A glutamate on one helix of the target, a bacterial helix-turn-helix domain-containing protein, lay where all three CDR loops of a designed nanobody met. Nothing was measured in the laboratory: structures and mutational effects alike were computed.

Target sequence: MTSLSSQERTVIQTLLELNYSVRAIARFIKRSPSTVSIEIHQVTPYKAEVAHALALKKRHLPGRHDTLTPAIAVFLNHHIGILKWSPETAAHVLGLPFKTIYNWLNAGRLKLSLADLPDKG

Starting nanobody: QVQLVESGGGLVQAGGSLRLSCAASGFTSSPNAMGWYRQAPGKQRELVAAISSFGSTVYADFVKGRFTISRGNAKNTVYLQMNSLSVEDTAVYYCATTAFDPDSGEPKMYWGQGTQVTVSS

Predicted structure:
Amino acid sequence: MTSLSSQERTVIQTLLELNYSVRAIARFIKRSPSTVSIEIHQVTPYKAEVAHALALKKRHLPGRHDTLTPAIAVFLNHHIGILKWSPETAAHVLGLPFKTIYNWLNAGRLKLSLADLPDKG
Amino acid sequence: QVQLVESGGGLVQAGGSLRLSCAASGFTSSPNAMGWYRQAPGKQRELVAAISSFGSTVYADFVKGRFTISRGNAKNTVYLQMNSLSVEDTAVYYCATTAFDPDSGEPKMYWGQGTQVTVSS
Repeated sequence: MTSLSSQERTVIQTLLELNYSVRAIARFIKRSPSTVSIEIHQVTPYKAEVAHALALKKRHLPGRHDTLTPAIAVFLNHHIGILKWSPETAAHVLGLPFKTIYNWLNAGRLKLSLADLPDKG
Repeated sequence: QVQLVESGGGLVQAGGSLRLSCAASGFTSSPNAMGWYRQAPGKQRELVAAISSFGSTVYADFVKGRFTISRGNAKNTVYLQMNSLSVEDTAVYYCATTAFDPDSGEPKMYWGQGTQVTVSS
């Protein structure tokens, strides 16, 4: 039972786009169907980049995330500022209300501005 | 109506190369992943390579470094560059994709007619 790699997650998303079943995906990547099912349902609709960010958060940002630390600030600056994620997506990955991210932004605690936010979608 | 047309197949000597093309038309929704499959005599159809809507690529284990899938500028065309071909690569090669079927409201998989690749020793 090893964690999925980023490559495996892109394969899962690609095969989901081709309408593969959980069992067919599992056979292709040589993982158990339960491993694939758990992975697919952690974010709906499945997007490999969001799933990968959830896995990275668990490895690099352990514990509670309701305090703005330098590591969390780097996470937010990268995913919102560079990858153009919505604050809602970033909050989902961190397990926070998106209001918390807006509070930090409005308080000037992030290297982001309203111009860095994507259009409302 | 979604239509897939393969081309580029033919007879080639072992060690040689071929480039397959697949042109898709009739899409009414956003592009999905597109894939190349093959079926040799007496064998089941198997995935060779796929490219996601985001440009990420997937290859079957047996391809390992010999084939490259790519998407054309218009995203309605995919290519399969096949190098270092062996007799075991002899098969009919099919292009496939999924598209939303407006009549049923469900995704449906569409297949091309296939193009024959024959590798002589």

Residues were numbered sequentially along each chain, not by an antibody scheme. The glutamate, target E17, hydrogen-bonded with binder A33, S53 and T98. Binder V58 lay against target V11, T14 and F28, and binder M109 against target L18. Framework residues Y37, L47 and D61 engaged target Y20, F28 and K30, respectively. Each candidate was made by mutating the incumbent, the best binder so far.

The binder bearing A33S/S56T/P107R was predicted to hold the target less well than the starting design. A33 had rested against target E17 and L18, whereas S56 and P107 made only glancing contact. The candidate could not be placed reliably. A hydroxyl at position 33 may have been unwelcome beside the leucine, but that mutation was not isolated.

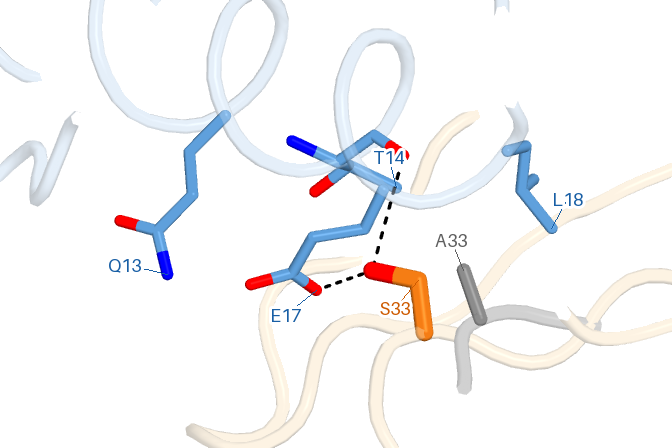
A33S beside target Q13, T14, E17 and L18, with the old side chain gray, the new one orange and the target's residues blue. The close-ups each come from a single predicted structure, whose polar contacts are dashed; the text counts only contacts that most of the models share.

The I51L/T98S mutations boosted predicted affinity and were carried forward. L51 made no persistent contact. S98, a methyl group smaller than threonine, gave up the hydrogen bond to the target E17 backbone and the packing against target L18. Binder A33 also let go of E17, while M109 gained contact with target N19. These changes, mostly losses, did not explain the improvement.

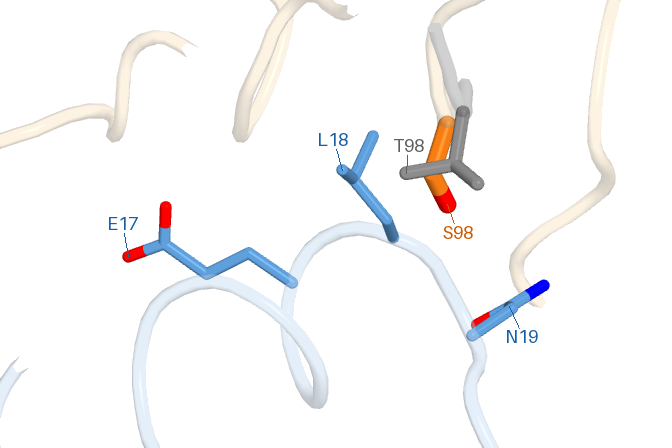
T98S near target E17, L18 and N19.

According to the model, S56K/P107R likely enhanced binding, and this candidate became the incumbent. S56 had only grazed target T10, whereas the longer lysine lay against it. R107, like the proline, merely brushed target N19. The added packing was a plausible contributor, though neither mutation was tested alone.

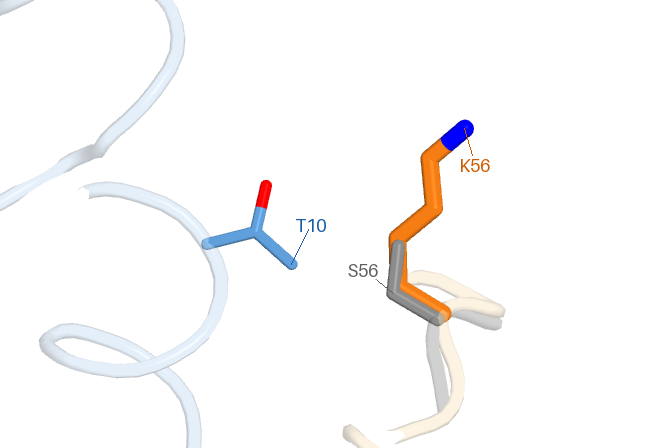
S56K beside target T10.

With V58Q/Y59R/S98V, the binder was expected to attach far more weakly than the incumbent. Q58 kept contact with target V11 and T14 but lost F28, which position 59 skirted before and after. V98 lacked the hydroxyl of S98, which in this incumbent hydrogen-bonded to the target E17 backbone, and binder M109 left target L18 and N19. New hydrogen bonds from R107 apparently did not compensate. A polar amide on a hydrophobic patch was one likely cost.

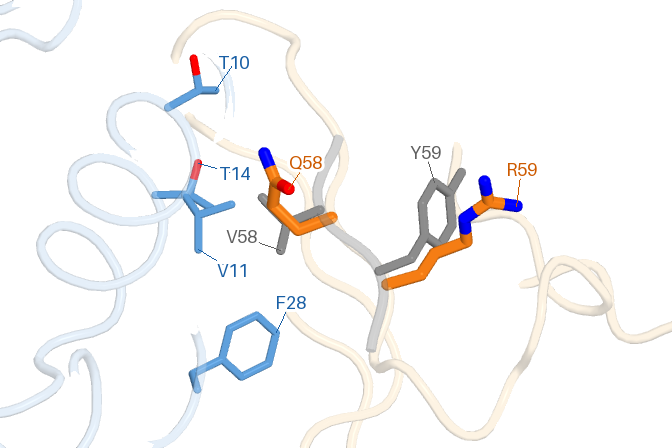
V58Q and Y59R with target T10, V11, T14 and F28.

The S53K/K56P mutations severely compromised computed affinity, and no dependable binding mode emerged. S53 had hydrogen-bonded to target E17 through both backbone and hydroxyl, and K56 had leaned on target T10. Lysine removed that hydroxyl, while proline, which restricts the backbone, may have distorted the CDR2 turn.

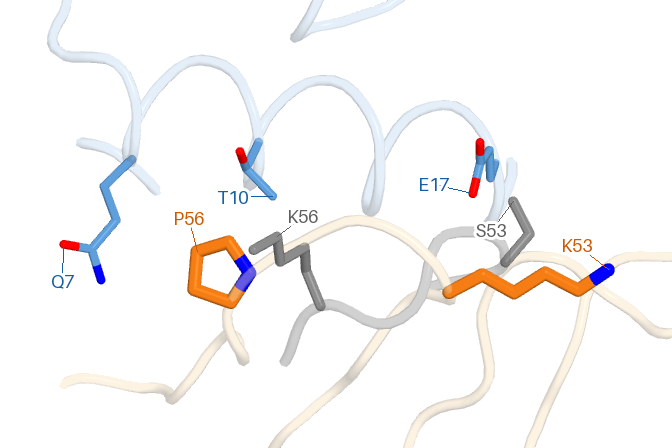
S53K and K56P near target Q7, T10 and E17.

Modelling suggested that F54S/D103R diminished binding. The F54 ring had covered target T10, Q13 and E17, but serine found no lasting contact here. Position 103 had none with either residue. Lost aromatic packing was the most visible explanation, although the charge reversal could have acted indirectly.

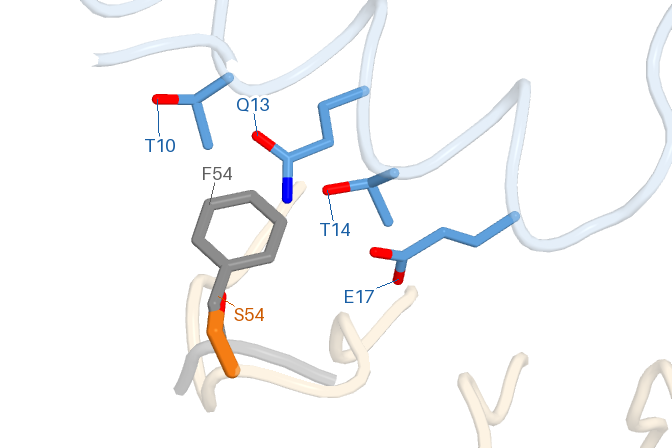
F54S with target T10, Q13, T14 and E17.

The candidate carrying F54Y/K56M was predicted to bind much less well than the incumbent. Y54 stayed against target Q13 and hydrogen-bonded to target K47, but lost the phenylalanine's contacts with T10 and E17. M56 preserved the lysine's packing on target T10 without its charge. The added hydroxyl may have drawn the ring out of place, though methionine could have shared the blame.

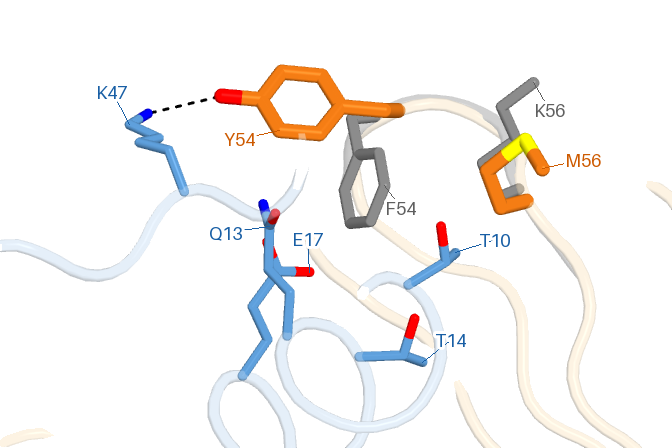
F54Y and K56M with target T10, Q13, E17 and K47.

The F54Y/V58Y mutations sharply reduced modelled affinity and left the binder's placement uncertain. F54 had lain along the target helix, and V58 had fitted among target V11, T14 and F28, where tyrosine was plausibly too large. Because F54Y had also accompanied the previous drop, crowding at position 58 could not be singled out.

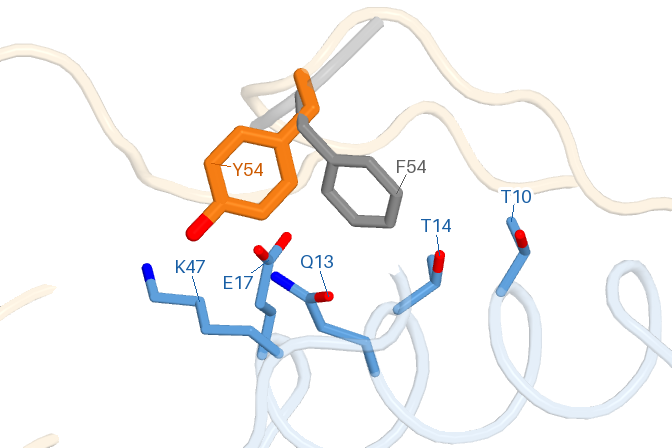
F54Y, superposed on the earlier design's pose, near target T10, Q13, E17 and K47.

By the model's account, L51I/F54S/K56G likely strengthened binding, and all three mutations were retained. S54 traded aromatic packing for a hydrogen bond to target Q13, G56 gave up the lysine's packing on target T10, and the restored I51 lightly touched target T14. Binder A33 regained its backbone hydrogen bond to target E17, and the T57 backbone bonded to target Q7. Since F54S had fared worse alongside D103R, its effect seemed to depend on context. Glycine may have let the loop settle closer to the helix.

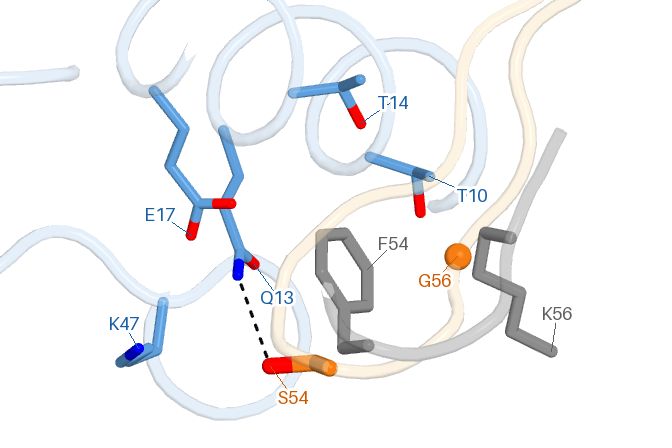
F54S and K56G with target T10, Q13, T14 and E17.

The binder bearing G35M/S52H was computed to hold the target far less well than the incumbent. G35 had sat at the edge of target L18, and S52 directly against target T14. No trustworthy complex was obtained, but both replacements were much larger and may have overfilled the space between the proteins.

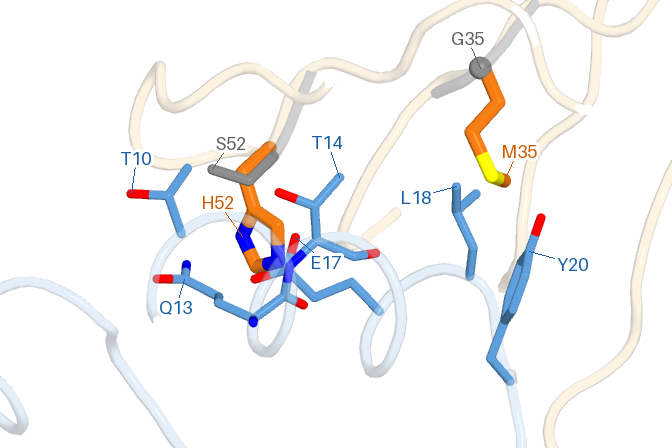
G35M and S52H, superposed on the earlier design's pose, near target T14, E17, L18 and Y20.

The N32Y/A33L/S53R mutations greatly lowered predicted affinity, and the binder docked differently. Positions 33 and 53 lost their hydrogen bonds to target E17. Instead, Y32 met target E8, V11 and I29, L33 met target V11 and F28, and R53 bonded to target Q7. Added bulk in CDR1 may have made the original fit untenable.

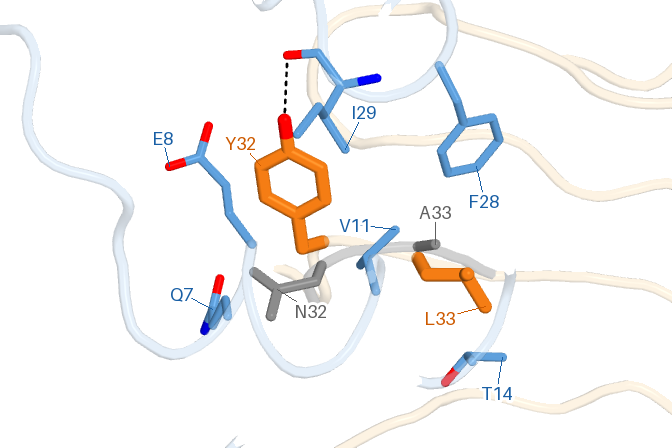
N32Y and A33L near target E8, V11, F28 and I29, with the old binder superposed on the new pose.

The model indicated that S52R/T57L/S98N likely weakened binding substantially. R52 kept the serine's contact with target T14, reached Q13 and formed a salt bridge with E17. However, binder A33 lost hold of E17, Y37 lost its hydrogen bond to target Y20, and N98 drew back from target L18. L57 retained the backbone bond to target Q7. The arginine may have gained its contacts by displacing its neighbours.

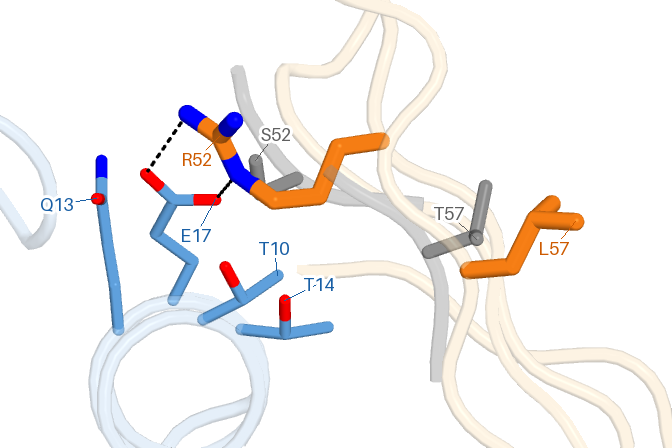
S52R and T57L with target T10, Q13, T14 and E17.

With M34V/S53R/A96E, the binder was predicted to attach about as well as the incumbent, which was kept. R53 preserved the backbone hydrogen bond to target E17 and replaced the hydroxyl's bond with packing and a salt bridge. Positions 34 and 96 remained peripheral to target L18. Any gain may have been offset as binder A33 lost its bond to E17 and S98 its packing on L18. This tolerance suggested that S53R alone had not caused the earlier change of pose.

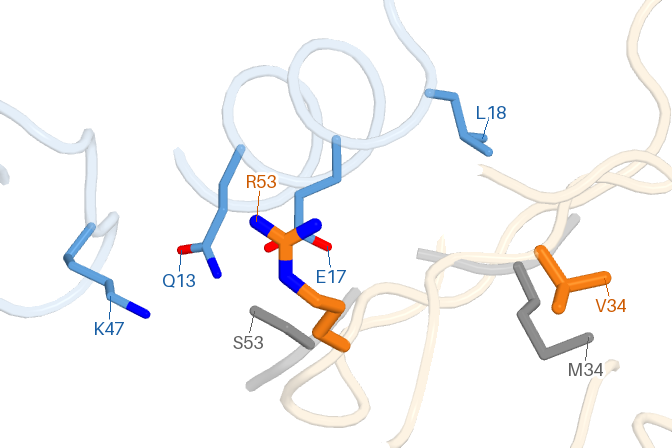
M34V and S53R with target Q13, E17, L18 and K47.

The S54H/M109N mutations compromised expected affinity. Histidine maintained the serine's hydrogen bond to target Q13. N109 bonded to target N19 but surrendered the methionine's packing against L18 and N19, and binder A33 lost its bond to target E17. Poorer hydrophobic cover of the leucine was a reasonable, unisolated explanation.

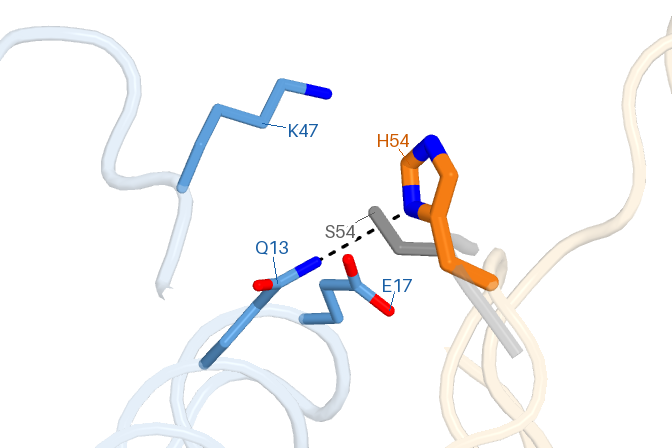
S54H beside target Q13, E17 and K47.

Judging from the model, S52R/S54E likely diminished binding by a wide margin. R52 again paired with target E17, while binder A33 and S53 lost their backbone hydrogen bonds to it. E54 dropped the serine's bond to target Q13 and may have been repelled by E17. In both candidates containing R52, the salt bridge came with losses around that glutamate.

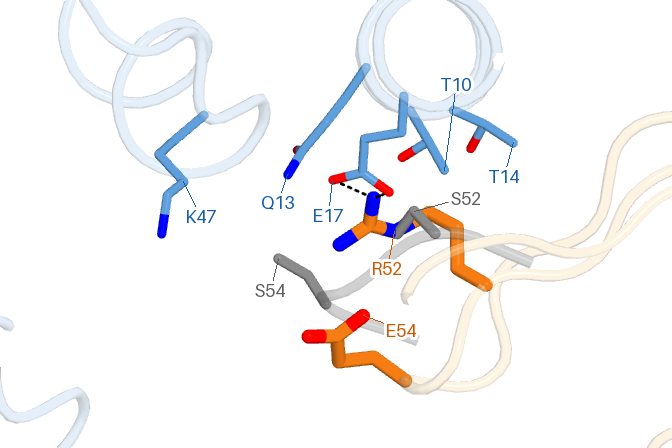
S52R and S54E with target Q13, T14, E17 and K47.

The best design overall came from the L51I/F54S/K56G candidate and differed from the start by F54S/S56G/T98S/P107R. It was predicted to bind far better than the starting nanobody, although its interface was modelled with only moderate confidence.

Final nanobody: QVQLVESGGGLVQAGGSLRLSCAASGFTSSPNAMGWYRQAPGKQRELVAAISSSGGTVYADFVKGRFTISRGNAKNTVYLQMNSLSVEDTAVYYCATSAFDPDSGERKMYWGQGTQVTVSS

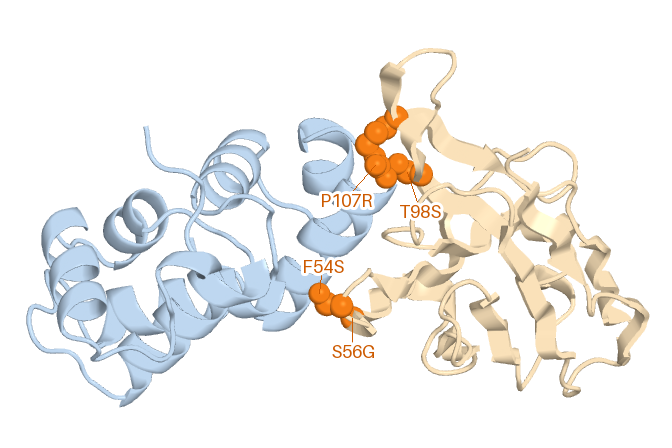
The whole final complex, with the target pale blue, the binder pale orange and the side chains that differ from the start as orange spheres.

The predictions favored a binder that met target E17 with small residues and backbone hydrogen bonds: alanine at position 33 and serine at 52 and 53, with arginine tolerated at 53 in one combination. The A33 bond itself was not indispensable. Together, S54 and G56 suited a CDR2 loop that bonded to target Q13 and Q7. Nonpolar side chains were preferred at binder 58, where valine met target V11, T14 and F28, and at 109, where methionine joined S98 over target L18. Framework Y37, L47 and D61 supplied aromatic, aliphatic and acidic partners for target Y20, F28 and K30, but were never varied. Although mutations were always tested in combination, the predictions argued against bulk at binder positions 33, 35 and 52, tyrosine or glutamate at 54, proline at 56, and glutamine or tyrosine at 58.